Biochemist: The target is a bAvd-like domain-containing protein: MDNLQLRQRIVRSMIRVSERTANMRKPEKFEYRKHMTAAFMDMLELCIEANRARGSRRAELQNKMDTKLDVLRSLVDTAVSPEDRLISPGLHEIWSKELNEIGRMLGGWKKSNE

The starting minibinder is: SFDKFFPRLFRFIEFVAEESENPDESLLLILEILKFLIENGFFEDFPPNMDELFKKLASLAKTEKSKKFLEEVKEVFEEKEEEEEEEEEEEE

Here is the predicted structure of the unmutated complex.
Amino acid sequence: MDNLQLRQRIVRSMIRVSERTANMRKPEKFEYRKHMTAAFMDMLELCIEANRARGSRRAELQNKMDTKLDVLRSLVDTAVSPEDRLISPGLHEIWSKELNEIGRMLGGWKKSNE
Amino acid sequence: SFDKFFPRLFRFIEFVAEESENPDESLLLILEILKFLIENGFFEDFPPNMDELFKKLASLAKTEKSKKFLEEVKEVFEEKEEEEEEEEEEEE
Repeated sequence: MDNLQLRQRIVRSMIRVSERTANMRKPEKFEYRKHMTAAFMDMLELCIEANRARGSRRAELQNKMDTKLDVLRSLVDTAVSPEDRLISPGLHEIWSKELNEIGRMLGGWKKSNE
Repeated sequence: SFDKFFPRLFRFIEFVAEESENPDESLLLILEILKFLIENGFFEDFPPNMDELFKKLASLAKTEKSKKFLEEVKEVFEEKEEEEEEEEEEEE
């Protein structure tokens, strides 16, 4: 498992999500962008720490990455909700696929521990 | 609440300084993050020593690709500073 590729995927997904929310006119969208960015940055920091760790500490940090990924999934699901329609169903599918790819790479990394 | 993205960048820079496998690619990734944060206005606690940050990044840039991208990020930062100065002067 190449940890660099996982870090690259996290960063590039963060940027793509932000590009699609730039220039949103609702004030709530700026807070949404902040929450998404913070969660991606948290996951990146955990990725770096897990790369340096071994054994049960690495596994703990990788599980915290899964938690941050779930936060991102929830934010994406909320953004497509009928009440606000911050993103389209099409964009929801695109972002969900990106988050699932991160999850697949993380799962592969966790298996390489044993 | 406000996130402190810039302290995290210094931690990432320390990681790159110790990264043995692919330090230049890791540096390029940090530069992508920094450019993104500058362009999108995600900083409210702009570090008082951005010159120190750029100096540290310059010390890690070993390839023409990373040196060129660092200059690009510096240009983006300088443009943002000029925009902020113009807005302050125009509010009078």

Structural biologist: All the structures, and every judgment of whether binding rises, falls or holds, are computed rather than measured.

Biochemist: What happens to binding with arginine in place of the binder's Asp3 and methionine in place of Phe15?

Structural biologist: Predicted binding is about the same, so the starting design remains the current lead. Phe15 contacts target Arg7, Ile48 and Arg52, while methionine keeps only Ile48. Position 3 goes from grazing target Lys34 to resting against Ala38, and binder Arg11 gains a salt bridge to target Glu49. Gains and losses may cancel.

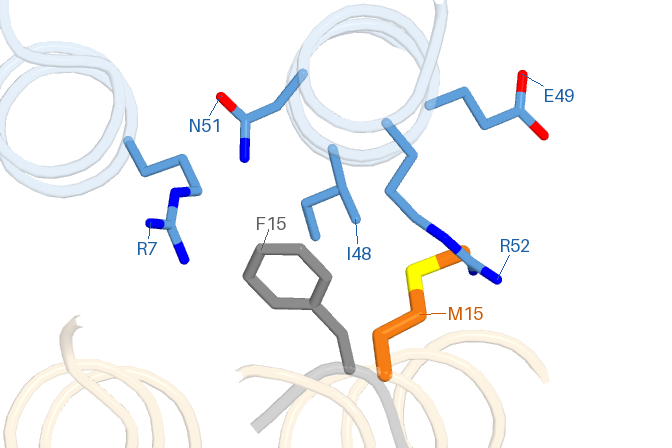
Methionine in place of Phe15 near target Arg7, Ile48 and Arg52, with the old side chain gray, the new one orange and target residues blue. Only one of the repeated predictions is pictured each time, with dashes for its possible hydrogen bonds; some don't hold up in repeat predictions, and the text doesn't count them.

Biochemist: Is binding better or worse with aspartate in place of Phe12 and methionine in place of Leu29?

Structural biologist: Far worse, by prediction, with no reliable placement of the binder. In the current lead, Phe12 covers target Met41, Leu44, Glu45 and Ile48, and Leu29 meets target Arg7, Gln8 and Val11. Aspartate probably suits that greasy patch beside Glu45 poorly, though either mutation could contribute.

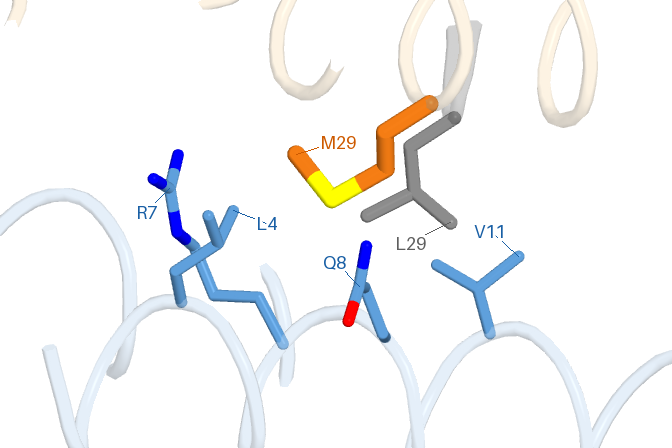
Methionine in place of Leu29, near target Arg7, Gln8 and Val11.

Biochemist: Does lysine in place of Arg8, with aspartate in place of Glu25, weaken or strengthen the association?

Structural biologist: It strengthens the modelled association, and this design becomes the current lead. On the first helix, Lys8 keeps arginine's contact with target Met41 and its salt bridges to Asp42 and Glu45, and now also lies against both acids. Asp25 has less contact with target Leu4, while binder Phe15 gains target Asn51. A snugger lysine may help, but its effect isn't isolated.

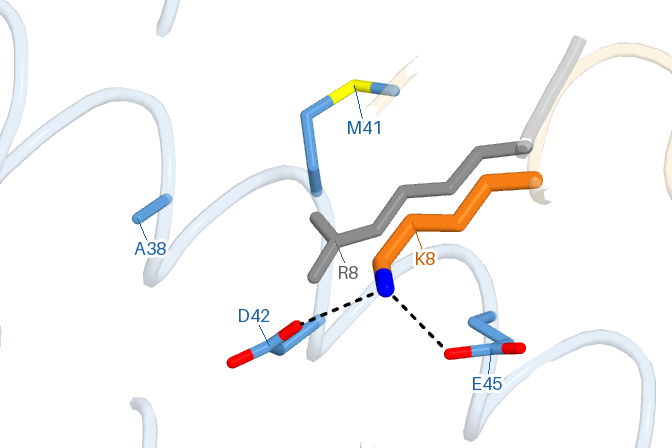
Lysine in place of Arg8, near target Met41, Asp42 and Glu45.

Biochemist: Would lysine in place of both Glu18 and Glu21 leave binding unaffected?

Structural biologist: No, predicted binding drops sharply, and no dependable complex emerges. Beforehand, Glu18 only brushes target Arg52, and the loop residue Glu21 touches target Asp2. Lys18 might repel Arg52, but these modest contacts don't explain so large a loss.

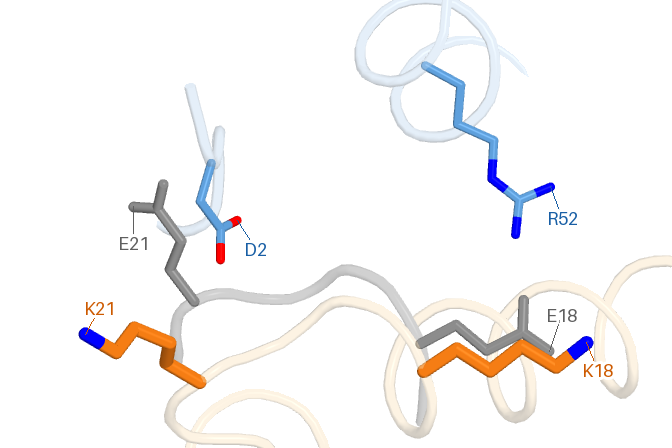
Lysine in place of Glu18 and Glu21, overlaid on the earlier pose near target Asp2 and Arg52.

Biochemist: Is the binder less sticky with arginine in place of Phe15, tyrosine in place of Glu21 and lysine in place of Asp25?

Structural biologist: Yes, it's predicted to be less sticky. Position 15 trades target Arg7, Ile48 and Asn51 for Arg52, where like charges probably repel. Tyr21 loses target Asp2, and Lys25 only skims target Leu4 and Gln8. The binder's Asn22 and Phe42 also lose contacts.

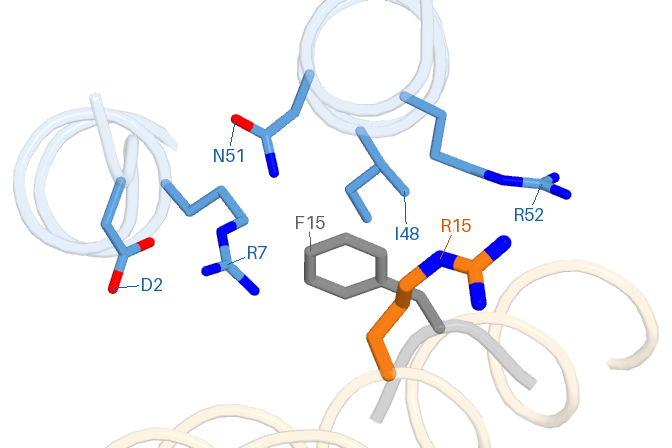
Arginine in place of Phe15, near target Arg7, Ile48, Asn51 and Arg52.

Biochemist: Do leucine in place of Phe15 and threonine in place of Ile33 make a better binder?

Structural biologist: No, a far worse one in the prediction, and its position is uncertain. Phe15 normally meets target Arg7, Ile48 and Asn51, and Ile33, on the second helix, meets target Val11 and Met41. Shrinking both may remove too much nonpolar surface, but this design can't separate their effects.

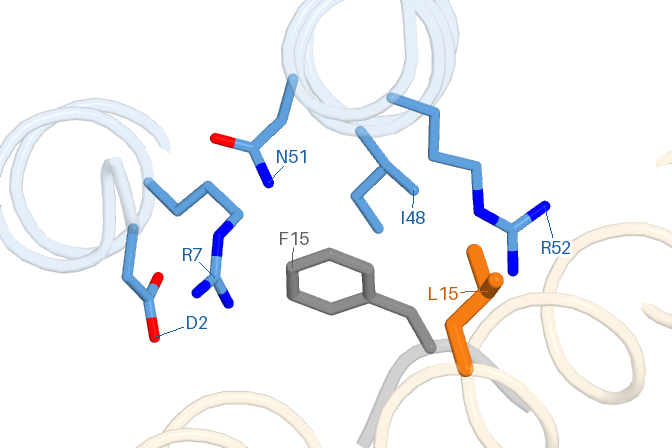
Leucine in place of Phe15, overlaid on the earlier pose near target Arg7, Ile48 and Asn51.

Biochemist: What is the effect of leucine in place of Phe5, histidine in place of Lys8 and methionine in place of Phe36?

Structural biologist: They greatly impair computed binding. Leu5 keeps target Thr37 and Met41 but loses Ala38, and Met36 keeps target Met14, Ile15 and Ser18 but loses Thr37. His8 offers target Asp42 and Glu45 hydrogen bonds instead of salt bridges. Both the reduced coverage and the lost charge plausibly matter.

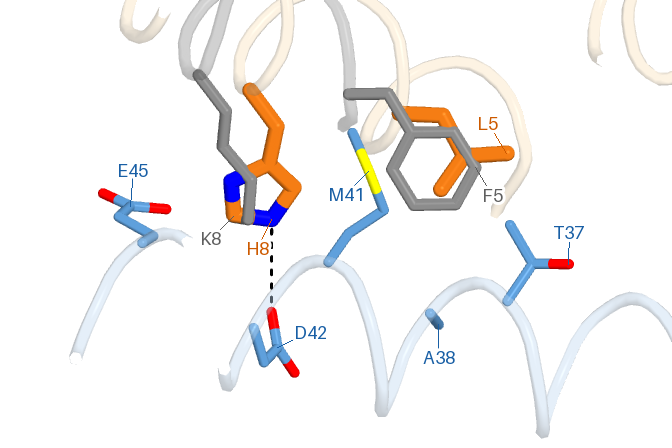
Histidine in place of Lys8 and leucine in place of Phe5, near target Thr37, Met41, Asp42 and Glu45.

Biochemist: I'm considering aspartate in place of Ser26 with threonine in place of Ile33. Better or worse?

Structural biologist: Better; predicted binding improves, and both mutations join the current lead. Position 26 turns a hydrogen bond with target Arg7 into a salt bridge, although target Asp2 is nearby. Thr33 keeps target Met41 but loses Val11, and binder Phe12 shifts from target Met41 and Glu45 toward Arg7. The new charge pair may outweigh the losses, and threonine is evidently tolerated in this setting.

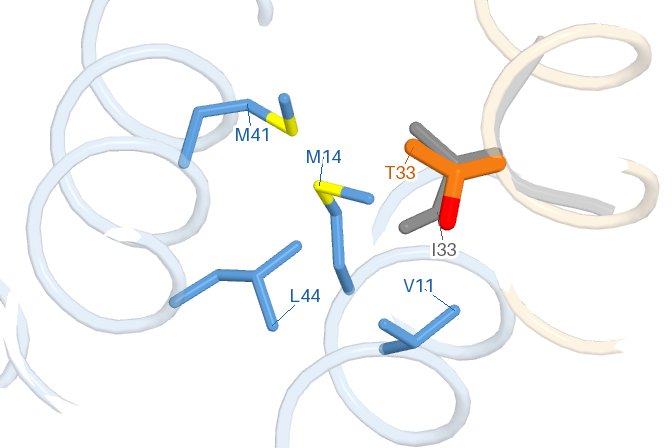
Threonine in place of Ile33, near target Val11, Met14 and Met41.

Biochemist: Does glutamate in place of Arg11, with alanine in place of Phe36, weaken or strengthen the association?

Structural biologist: It greatly weakens the modelled association. Position 11 now confronts its former salt-bridge partner, target Glu45, with a like charge, and binder Lys8 loses its bridge there too. Where Phe36 spans target Met14, Ile15 and Ser18, alanine reaches only Ile15. Repulsion and lost packing probably add up.

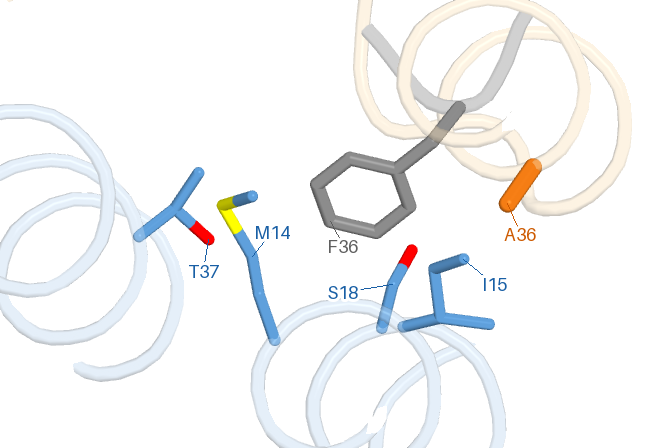
Alanine in place of Phe36, near target Met14, Ile15 and Ser18.

Biochemist: Is binding unaffected by tyrosine in place of Leu29 and aspartate in place of Glu32?

Structural biologist: No, it's expected to fall steeply, and the binder can't be placed with confidence. Leu29 fits against target Arg7, Gln8 and Val11, while Glu32 pairs with target Arg12 and touches Ile15. Tyrosine may be too bulky, or aspartate too short.

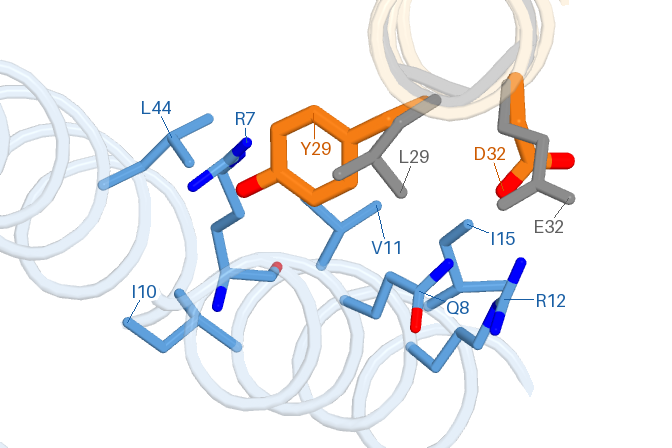
Tyrosine in place of Leu29 and aspartate in place of Glu32, overlaid on the earlier pose near target Val11 and Arg12.

Biochemist: Does the binder lose stickiness with methionine in place of Phe12, tyrosine in place of Glu19 and arginine in place of Glu32?

Structural biologist: Yes, a great deal, as predicted. Met12 keeps target Leu44 and Ile48, exchanging Arg7 for Glu45. Tyr19 still touches target Arg52, and Arg32 target Ile15, but the glutamates' salt bridges to target Arg52 and Arg12 disappear. That may matter as much as losing the ring at 12.

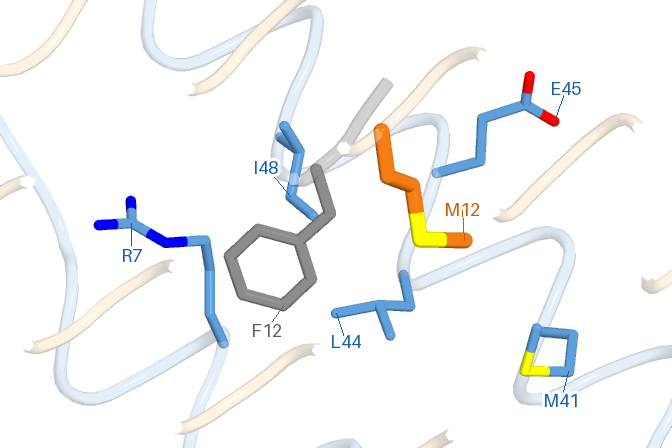
Methionine in place of Phe12, near target Arg7, Leu44, Glu45 and Ile48.

Biochemist: Do isoleucine in place of Phe2 and glutamine in place of Asn40 improve the binder?

Structural biologist: No, computed binding is about the same, so neither is kept. Gln40 preserves asparagine's hydrogen bonds to target Ser18 and Arg33, as another amide might. Ile2 stays against target Lys34 and swaps Phe30 for Ala38.

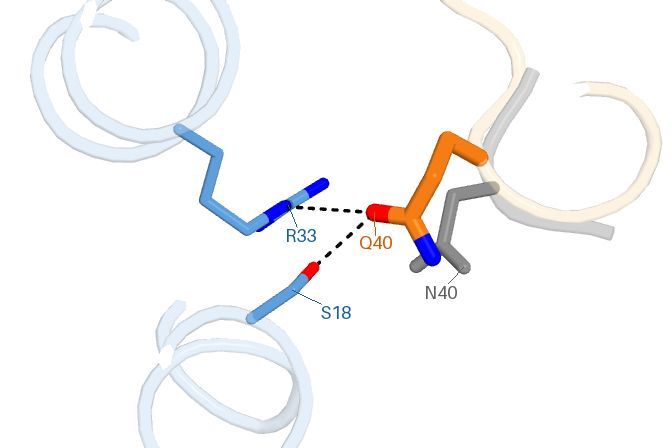
Glutamine in place of Asn40, near target Ser18 and Arg33.

Biochemist: What do histidine in place of Arg11, asparagine in place of Glu21 and glutamine in place of Asp26 do?

Structural biologist: They impair predicted binding. His11 gives up the salt bridge to target Glu45 and merely grazes Arg52. Gln26 gives up the bridge to target Arg7, and Asn21 loses a backbone hydrogen bond to target Asp2. Binder Glu19 also parts from Arg52, so lost charge pairing is a likely cause.

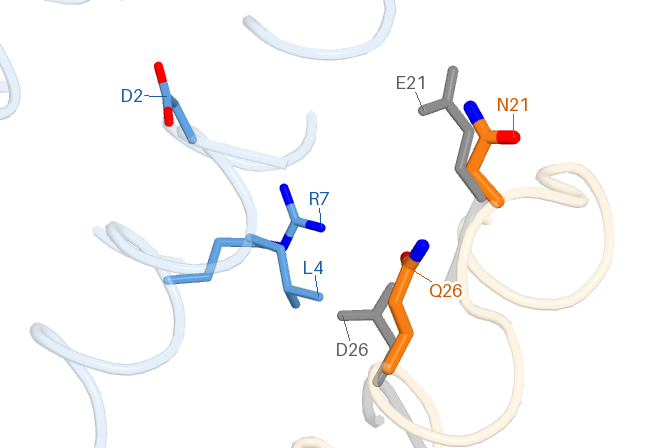
Glutamine in place of Asp26 and asparagine in place of Glu21, near target Asp2, Leu4 and Arg7.

Biochemist: Is binding better or worse with histidine in place of Asn22, tryptophan in place of Phe42 and isoleucine in place of Leu53?

Structural biologist: Better in the prediction, making this design the current lead. In the loops, His22 keeps target Leu4, and Trp42 keeps target Phe30, Arg33 and Lys34 but loses Thr37. Position 53, on the third helix, has no stable target contact either way, and binder Lys8 loses its bridge to target Glu45. Larger rings might cover more surface, but the contacts don't explain the gain.

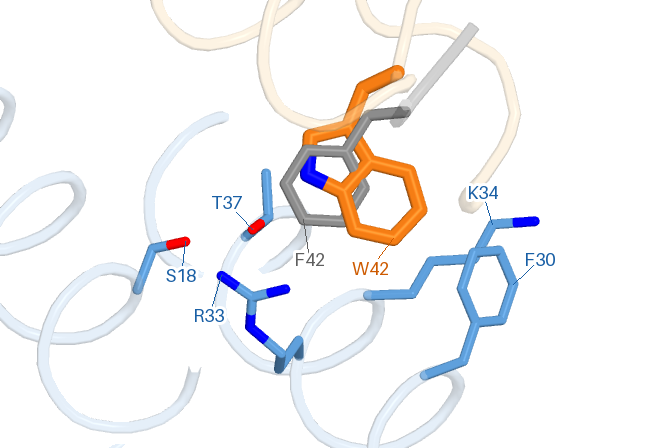
Tryptophan in place of Phe42, near target Phe30, Arg33, Lys34 and Thr37.

Biochemist: Does leucine in place of both Phe2 and Phe15 weaken or strengthen the association?

Structural biologist: It severely weakens the predicted association. Phe2 lies along target Lys34, His35 and Ala38, whereas Leu2 finds no lasting contact. Leu15 keeps target Ile48 but moves from Asn51 and Arg52 to Glu45 and Glu49, and binder Glu18 loses its bridge to Arg52. Leucine may lack the reach of the rings.

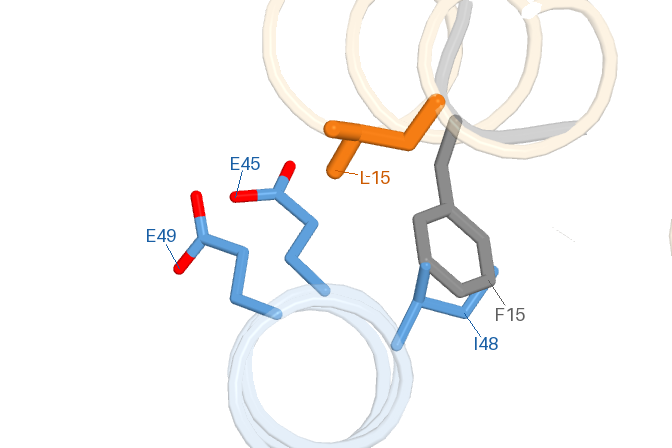
Leucine in place of Phe15 near target Glu45, Ile48 and Glu49, with the old binder overlaid on the new pose.

Biochemist: Would leucine in place of Phe15, alanine in place of Glu19 and phenylalanine in place of Trp42 leave binding unchanged?

Structural biologist: No, modelled binding drops. Leu15 holds target Ile48 and Arg52 but loses Asn51, and Ala19 can't form the salt bridge to Arg52. Phe42 regains target Thr37, and binder Lys8 replaces Arg11 in pairing with target Glu45, apparently without making up the difference.

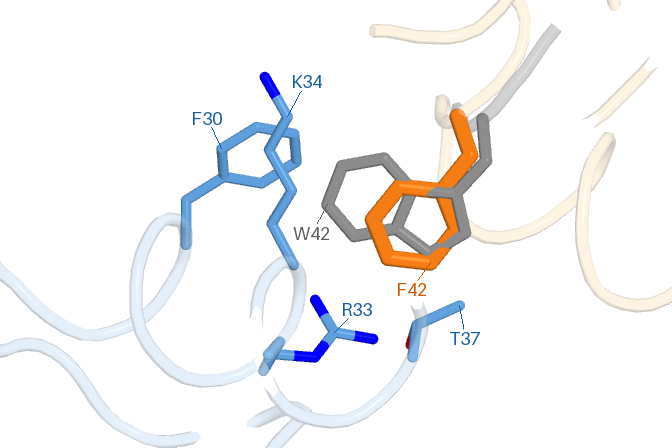
Phenylalanine in place of Trp42, near target Phe30, Arg33, Lys34 and Thr37.

Biochemist: Is the binder less sticky with tyrosine in place of Phe5, arginine in place of Leu29 and aspartate in place of Glu32?

Structural biologist: Yes, far less by prediction, with no trustworthy bound arrangement. Phe5 ordinarily rests on target Thr37, Ala38 and Met41, where a hydroxyl may fit poorly. Arginine would bring positive charge to leucine's site beside target Arg7 and Val11, and Asp32 might fall short of target Arg12. Any of these could contribute.

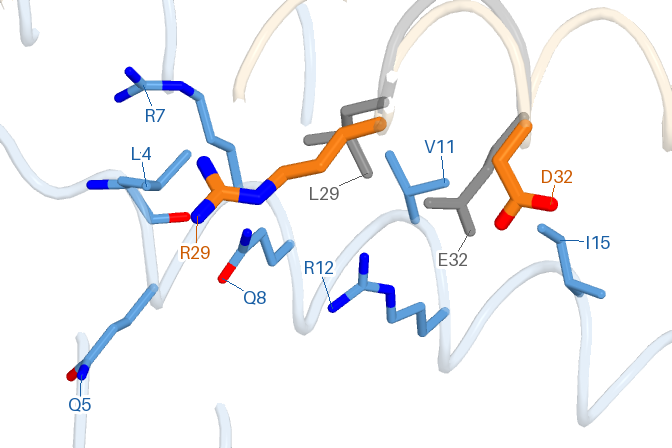
Arginine in place of Leu29 and aspartate in place of Glu32, overlaid on the earlier pose near target Arg7, Val11 and Arg12.

Biochemist: Do tyrosine in place of Glu19, leucine in place of Phe36 and tyrosine in place of Trp42 make a better binder?

Structural biologist: No, it's predicted to be far worse. Tyr19 replaces the salt bridge to target Arg52 with a hydrogen bond. Leu36 retains target Ile15 but loses Met14, Ser18 and Thr37. Tyr42 keeps target Arg33 and hydrogen-bonds to Thr37, but leaves Phe30 and Lys34. The new hydrogen bonds seem a poor exchange for that packing and charge.

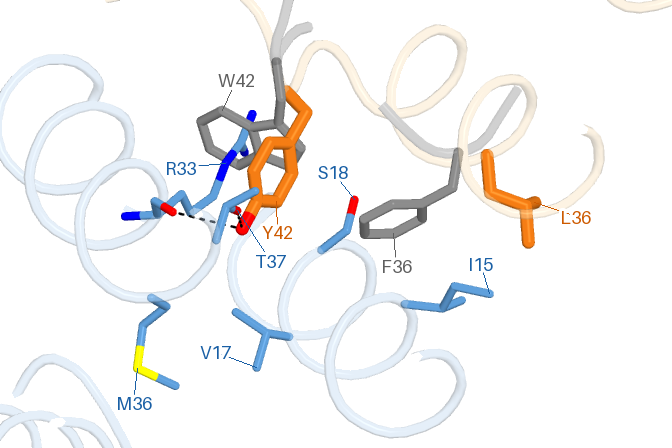
Tyrosine in place of Trp42 and leucine in place of Phe36 near target Ile15, Arg33 and Thr37, with the old binder overlaid on the new pose.

Biochemist: Which design is best overall?

Structural biologist: The current lead, carrying Lys8, His22, Asp25, Asp26, Thr33, Trp42 and Ile53. It has a confidently modelled interface and is predicted to bind far better than the start: SFDKFFPKLFRFIEFVAEESEHPDDDLLLILETLKFLIENGWFEDFPPNMDEIFKKLASLAKTEKSKKFLEEVKEVFEEKEEEEEEEEEEEE

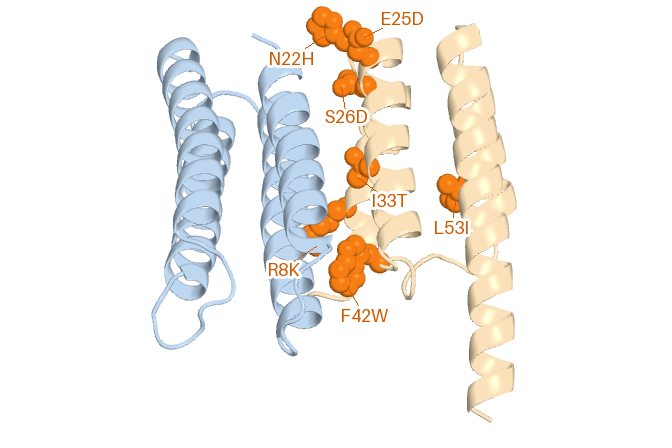
The final complex, with the target pale blue, the binder pale orange and side chains that differ from the start as orange spheres.

Biochemist: What does this target want from a binder?

Structural biologist: The predictions favor broad nonpolar side chains against its helices. The binder's first helix sets Phe5 on target Met41, Phe12 on Leu44 and Ile48, and Phe15 on Ile48 and Arg52. Its second sets Leu29 on target Val11 and Phe36 on Met14 and Ile15. Its loops add Phe2 and Trp42 around target Lys34.

They also favor complementary charges: binder Lys8 and Arg11 facing target Asp42 and Glu45, binder Glu18 and Glu19 facing target Arg52, and binder Asp26 and Glu32 facing target Arg7 and Arg12. An amide at binder position 40 suits target Ser18 and Arg33.

They argue against shrinking the rings at binder positions 12 and 36, using leucine at 15, putting charge at 12, 15 or 29, and removing or reversing the paired charges. Because the mutations come in groups, each single-position preference remains an inference.